# Minibinder design review: an AraC-type arabinose-binding/dimerisation domain

The target is an AraC-type arabinose-binding/dimerisation domain-containing protein.

Target sequence: MLDIILRHFESPDETREFSKGRFDIVTVGGTTLGKASYQPGWKWSVDIGPAIGETYCSVEHLGLVLAGHATAAFQDGRVYDLTEGTIFYIPPEPHDSWVVGEDPYVSLHFLGAGSYAR

Starting binder sequence: GPPDLTDPQLARAFLIFIAAVRRGGAFDESDFARELRRRADIDDDDAVRYLLTDEGFRAMFKAWERAQQ

In silico complex, binder last:
Amino acid sequence: MLDIILRHFESPDETREFSKGRFDIVTVGGTTLGKASYQPGWKWSVDIGPAIGETYCSVEHLGLVLAGHATAAFQDGRVYDLTEGTIFYIPPEPHDSWVVGEDPYVSLHFLGAGSYAR
Amino acid sequence: GPPDLTDPQLARAFLIFIAAVRRGGAFDESDFARELRRRADIDDDDAVRYLLTDEGFRAMFKAWERAQQ
């Protein structure tokens, strides 16, 4: 007897919607995975932060960029580009993020998805 | 405690996971477990369950990162 467990981001367990974007959540093997989909002009401190009473994100992230271009910007002035194919790790330090250019940004998140934008 | 997995096993597990999610579509936990057995010599169900936790993902990433140096 085959016991197959499948999960699809097209049929998520939860979706968080906010201005210019969404974050889709699925639970797999006791952890939470996320898919971020952001439109051009999206910026965390504008489009997510106010909705949850925060200025910056402090969530630990591990993920993979599937499409587009965004940034991770830290309080000390460091700014990193997140582009298609990038594996990124972001420590739980205050940071901002924004979509660069005119293409939508999509990434998968393997850490922090359960805490993100809450 | 956490399963006894070596750095090479963890780094390979990370790459197997990344390849699975890059294919798109549904994540298949059973297929992931089979690939771990075949390609990373990880054949313990408790180890597979551990890898799909926040601690497991962190361990896999750190091992992969060390392998890049």

All structures and outcomes described here come from computation, and none has been measured in the laboratory.

## The binder's loop and helices 1 and 4

Round 1 makes the substitution D28F in the starting design, which is the first parent. Binder D28 sits in the loop after helix 1 and rests against target L6. The variant is a poorer predicted binder and is set aside. It cannot be placed reliably on the target, so its contacts are unknown. Phenylalanine might seem a natural partner for leucine, but the aspartate may matter more for shaping the turn into helix 2.

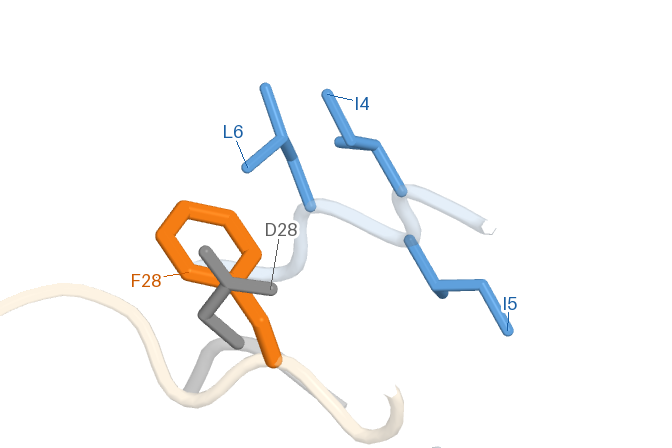
Close-up of D28F, with the old side chain in gray, the new one in orange and target I4, I5 and L6 in blue. Only one of the repeated predictions is pictured each time, with dashes for its possible hydrogen bonds; a bond that most other predictions lack is treated as absent in the text.

Round 2 combines two substitutions in helix 4, R58Y/W64E. In the parent, R58 forms a salt bridge with target E60, and W64 lies against target I87. The pair gives a poorer predicted binder with no dependable placement. Losing the charge pair could be responsible, as could putting a carboxylate beside an isoleucine, and this round cannot separate the two.

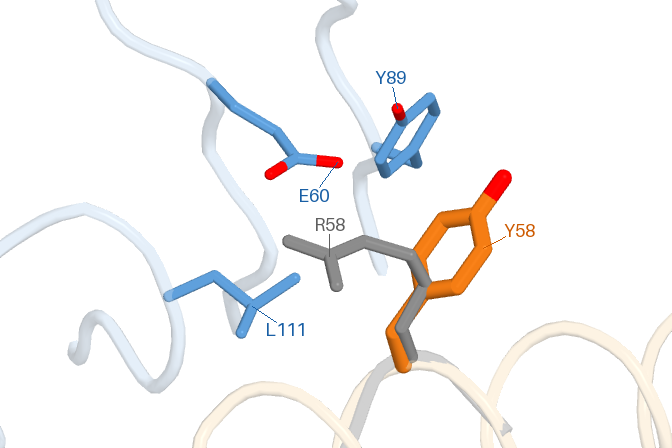
R58Y near target E60, Y89 and L111, with the variant laid onto the parent's pose.

Round 3 tries F17N in helix 1, where the binder's phenylalanine meets target F110. The result is a poorer predicted binder, and its position on the target is uncertain. A small, polar asparagine probably cannot replace the contact between two nonpolar rings.

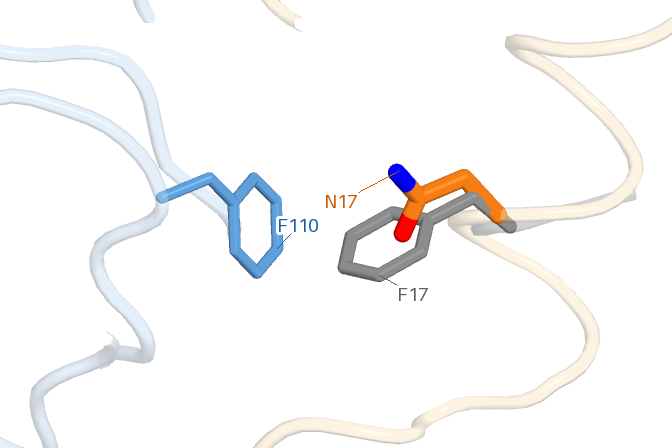
F17N beside target F110, with the variant superimposed on the parent's pose.

Round 4 introduces P8E early in helix 1, at a proline that has no consistent contact with the target. This variant is a better predicted binder and becomes the parent. E8 makes no lasting contact either, so the interface does not explain the gain. One possibility is an effect on the binder's own fold, since glutamate is often favorable near the start of a helix.

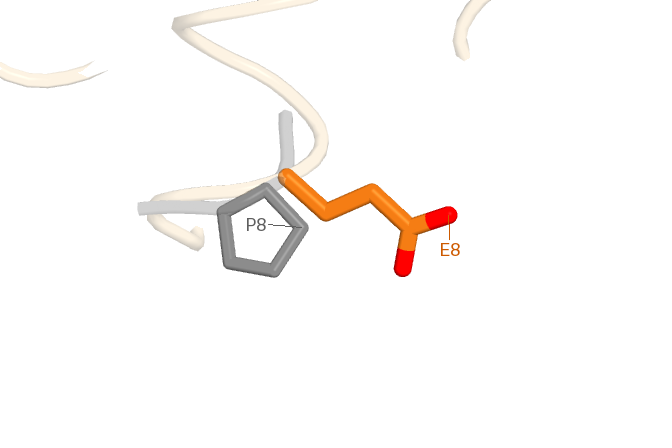
Close-up of P8E, with no target residue near enough to be drawn.

Round 5 tests R22F/F57L. R22, in helix 1, touches target L64 in the starting design but has no steady partner in this parent. F57, in helix 4, sits among target T31, L33, F110 and L111. Together the substitutions make a poorer predicted binder, with no trustworthy model of the complex. Leucine may fill the space at position 57 less well, though the new ring at position 22 could equally be the cause.

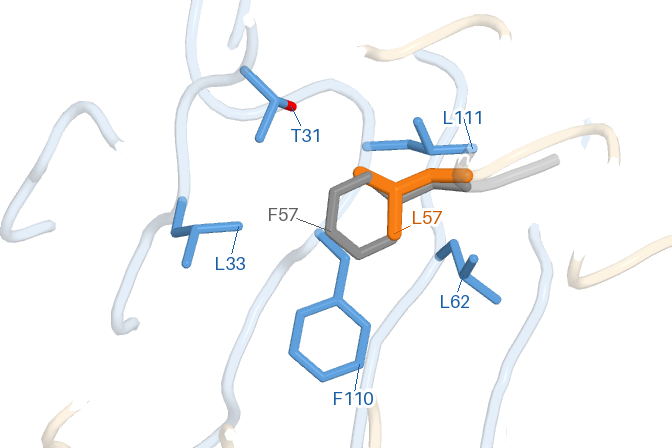
F57L among target T31, L33, L62, F110 and L111.

Round 6 brings in G24M/F27S. G24 ends helix 1 without a consistent target contact, while F27, in the loop, leans on target V28. The variant is a far poorer predicted binder, and where it would sit is unclear. Serine removes most of a hydrophobic side chain, and methionine may resist a backbone turn that glycine allows. Either could account for the loss.

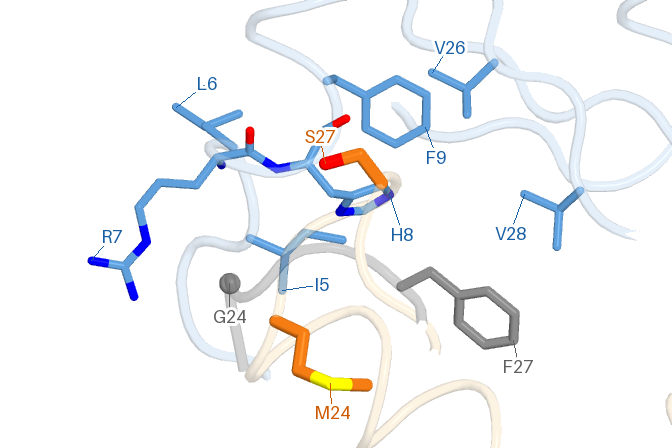
G24M/F27S laid onto the parent's pose, near target I5 through F9, V26 and V28.

Round 7 makes F17Y, adding a hydroxyl to the binder ring that contacts target F110. This yields a much poorer predicted binder that cannot be positioned with confidence. Taken with F17N, it suggests that the site needs a fully nonpolar side chain, perhaps because a polar group would be buried without a hydrogen-bond partner.

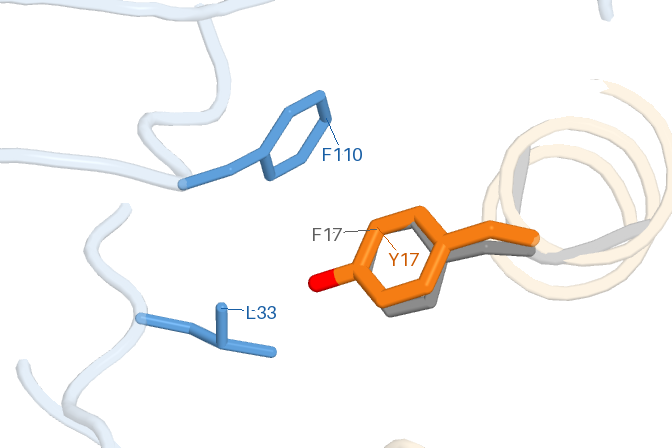
F17Y next to target F110, with the variant overlaid on the parent's pose.

## Helices 3 and 4 at target T31 and E60

Round 8 places L52K in helix 3. The backbone of L52 hydrogen-bonds to the backbone of target G30 and T31. With lysine here, the design is a far poorer predicted binder and has no well-defined bound position. Lysine could in principle make the same backbone bonds, so they do not explain the result. The leucine side chain may help hold this end of the helix in place.

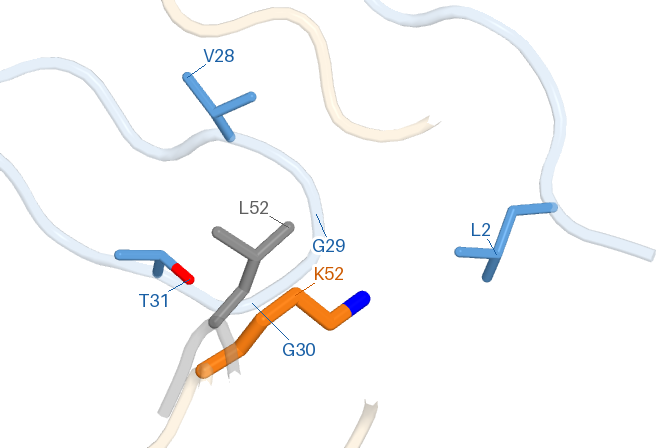
L52K near target L2, V28, G29, G30 and T31.

Round 9 turns to helix 4 with D54H. The parent's aspartate hydrogen-bonds to target T31 and sits against target L111. A much poorer predicted binder results, without a reliable complex to inspect. Histidine is bulkier and lacks the negative charge, so it probably cannot reproduce the carboxylate's interactions at the start of this helix.

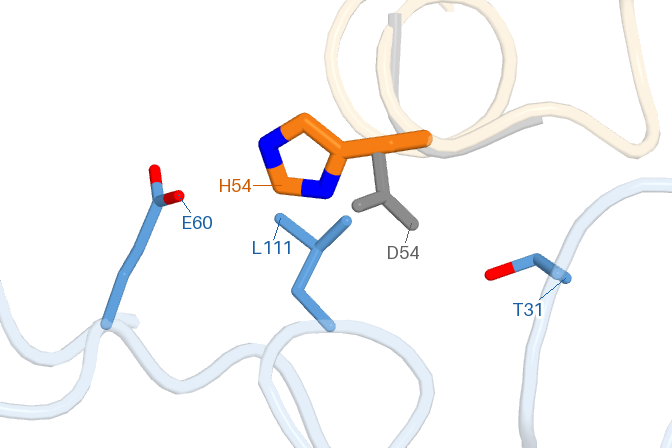
D54H laid onto the parent's pose, with target T31, E60 and L111.

Round 10 tests R58Q, replacing the helix 4 arginine that lies along target E60 and forms a salt bridge with it. The variant is a far poorer predicted binder, and its placement is unresolved. Glutamine is shorter and neutral, so it likely gives up the charge pair without offering another useful contact. The parent still carries only P8E.

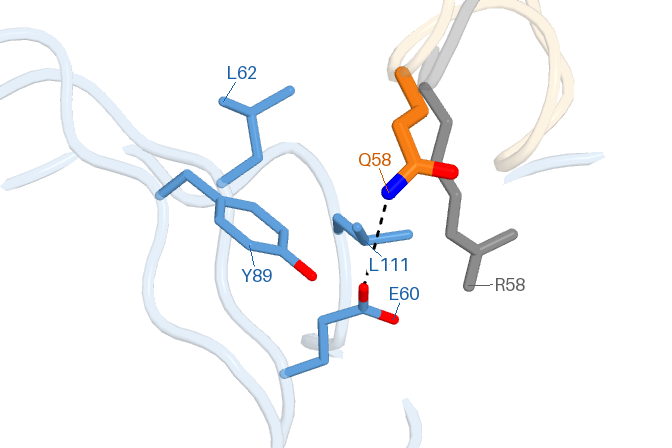
R58Q with target E60, L62, Y89 and L111.

## The loop near target H8 and helix 4 near target L111

Round 11 makes A26G, removing the methyl group from a loop residue that rests on target H8. The design is a better predicted binder, and A26G joins P8E in the parent. G26 only grazes target R7 and H8, so added contact is an unlikely explanation. Glycine's wider range of backbone angles may instead let the loop lie more comfortably along the target chain.

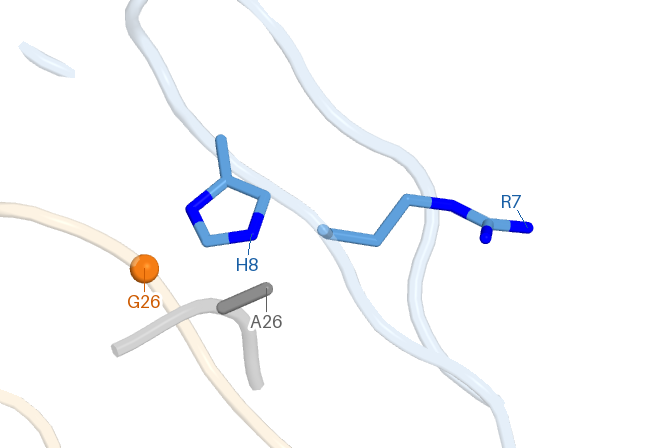
A26G beside target R7 and H8.

Round 12 tries D54S at the helix 4 aspartate, which still hydrogen-bonds to target T31 and contacts target L111. Serine makes this a far poorer predicted binder, with no credible bound arrangement. Since both a larger and a smaller polar residue fare badly, the ability to hydrogen-bond seems insufficient. The aspartate's particular shape or charge probably matters.

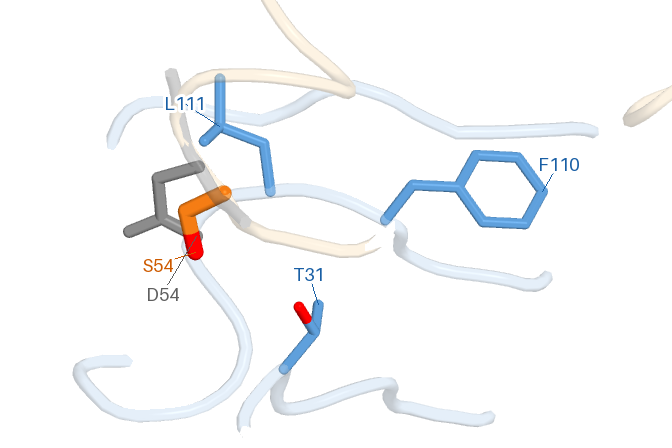
D54S near target T31, F110 and L111.

Round 13 introduces F57K in helix 4, replacing the ring that contacts target T31, L33, F110 and L111. The lysine variant is a better predicted binder and is carried forward. K57 keeps contact with target F110 and L111, and adds hydrogen bonds to target T31 and the backbone of F110. Its hydrocarbon stem likely preserves part of the ring's packing while its amine satisfies polar groups that phenylalanine cannot.

The surrounding interface also shifts. Binder L52 gains packing and a hydrogen bond from its backbone to target T31, while losing its backbone bond with target G30. Binder F17 loses contact with target L33, and binder D45 with target L2.

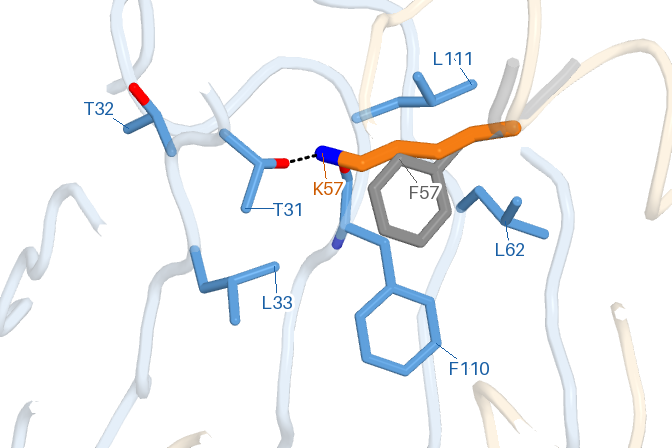
F57K among target T31, T32, L33, L62, F110 and L111.

Round 14 tests G25S/R58E. G25, in the loop, shares a backbone hydrogen bond with target F9, and R58 pairs with target E60. The combination is a much poorer predicted binder and cannot be placed dependably. Glutamate at position 58 would be expected to repel target E60, and serine could strain the loop, but neither substitution is tested alone.

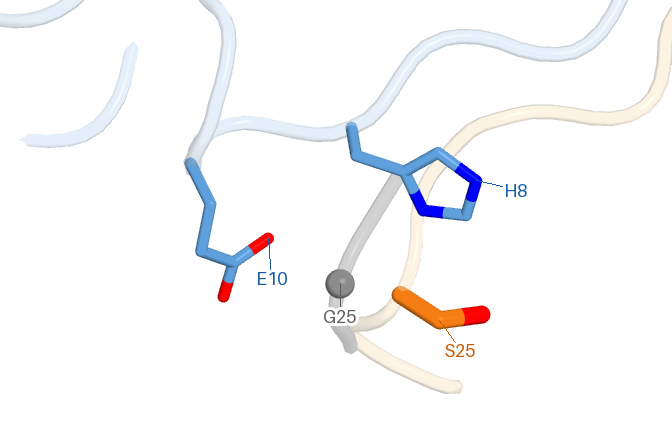
G25S near target H8 and E10.

Round 15 makes R58Y by itself, again replacing the arginine that bridges to target E60. It is about as good a predicted binder as the parent, which keeps R58. Y58 settles against target Y89 and L111, and this packing plausibly compensates for the salt bridge in a way that glutamine does not. The result casts suspicion on W64E in round 2, although the parent has changed since then, including at neighboring position 57.

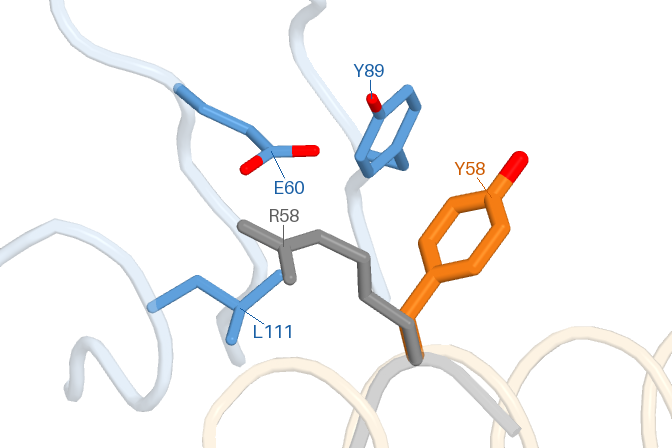
R58Y with target E60, Y89 and L111.

## The target's hydrophobic strands

Round 16 applies F27L/K62R. In the loop, F27 contacts target V28 and L33 and makes a backbone hydrogen bond with target R7. K62, in helix 4, has no consistent partner. The pair produces a far better predicted binder, and both substitutions enter the parent.

L27 retains those contacts of F27, while R62 just brushes target Y89. Helix 1 also engages more fully, with binder I18, V21 and R22 gaining contact with target I87, L33 and L66, respectively. The smaller leucine may let that helix seat more closely, but the gain cannot be assigned to either substitution alone.

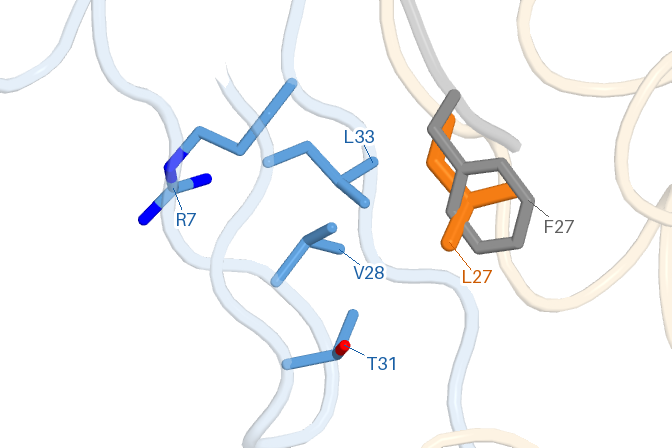
F27L beside target R7, V28, T31 and L33.

Round 17 tries I18L/G26L. I18, in helix 1, lies against target I87 and F110, and G26 makes only glancing contact with target R7, H8, F9 and L33. This variant is a far poorer predicted binder.

L18 keeps the isoleucine's partners and adds target L64, and L26 presses against target R7 and H8. Elsewhere, however, binder F14 loses target L62, binder R22 loses target L66, and the backbone of binder G24 loses its hydrogen bond to target H8. One or both leucines may therefore gain local contact at the expense of the overall fit. A cost at position 26 would agree with the earlier preference for glycine over alanine.

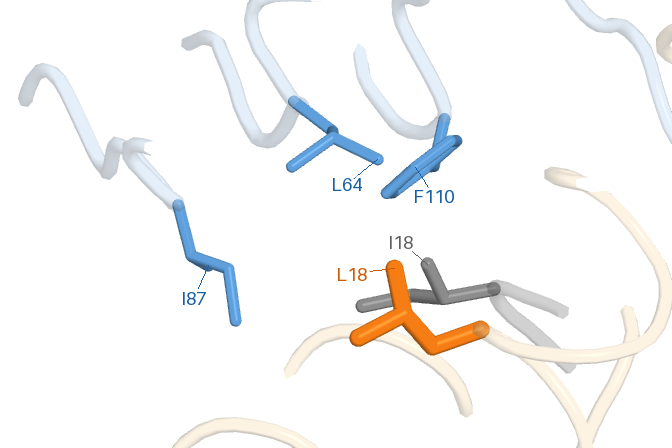
I18L with target L64, I87 and F110.

Round 18 makes R22V in helix 1, where the arginine now stretches across target L64 and L66. Valine leaves the design a much poorer predicted binder. V22 scarcely reaches target L64 and L108, and binder I18 loses its contact with target I87. The arginine appears to serve as a long packing side chain, spanning a gap too wide for valine.

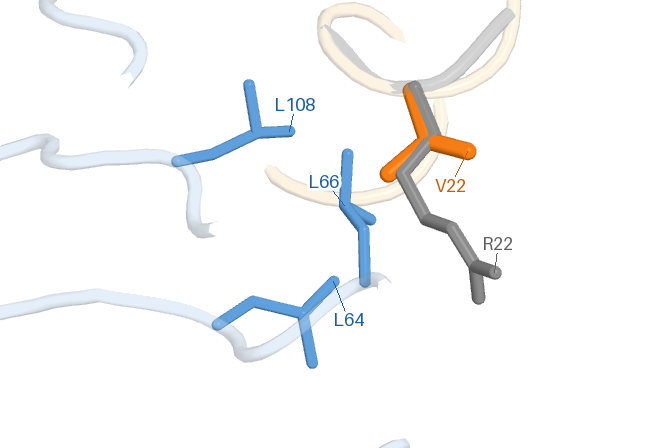
R22V near target L64, L66 and L108.

Round 19 tests F14Y at the helix 1 ring that nestles against target L62 and I87. The outcome is a far poorer predicted binder whose position on the target is uncertain, so the parent keeps F14. As at position 17, the likely cost is a hydroxyl forced into nonpolar surroundings.

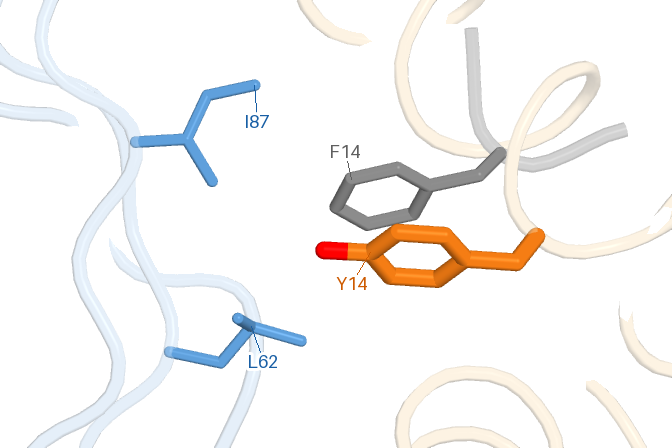
F14Y beside target L62 and I87.

## The whole interface

The best design of the series is the round 16 variant, which carries P8E/A26G/F27L/F57K/K62R. It is a far better predicted binder than the starting design, and its interface is modelled with confidence.

Final binder sequence: GPPDLTDEQLARAFLIFIAAVRRGGGLDESDFARELRRRADIDDDDAVRYLLTDEGKRAMFRAWERAQQ

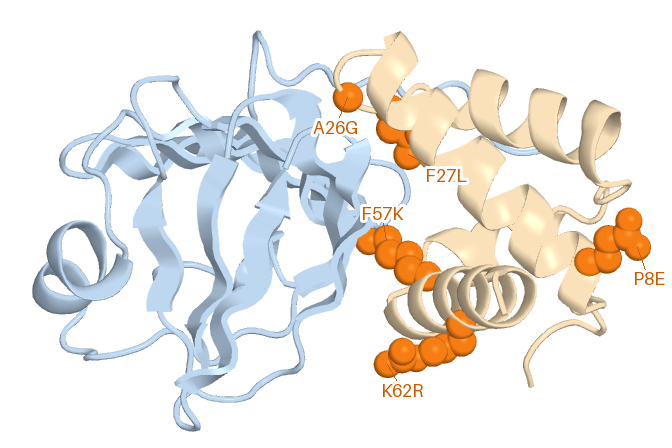
The whole final complex, with the target in pale blue, the binder in pale orange and the side chains that differ from the start as orange spheres.

The predictions favor a nonpolar face on helix 1, with binder F14, F17, I18 and V21 covering target L33, L62, I87 and F110. Position 22 appears to need a long side chain that reaches target L64 and L66. On helix 4, binder F61 and W64 extend the hydrophobic cover over target L62, I87 and Y89, though neither is tested in isolation.

In the loop, the models favor backbone hydrogen bonding, with binder G24, G25, L27 and E29 pairing with target H8, F9, R7 and I5, respectively. Glycine is preferred at binder position 26, and aspartate over phenylalanine at 28. Leucine at 27, facing target V28 and L33, is supported only in combination with R62. Away from the interface, glutamate is preferred to proline at position 8.

Around target T31 and L111, the predictions favor a mixture of packing and polar contact: leucine at binder position 52, aspartate at 54, and a lysine at 57 that both packs and donates hydrogen bonds. Position 58 accepts either arginine, paired with target E60, or tyrosine, resting on target Y89 and L111.

The same predictions argue against polar groups at binder positions 14 and 17, even a tyrosine hydroxyl, and against a short side chain at 22, lysine at 52, histidine or serine at 54, and glutamine at 58. Larger residues in place of the glycines at 24 to 26, and acidic residues at 58 or 64, are also best avoided, although that evidence comes mostly from paired substitutions.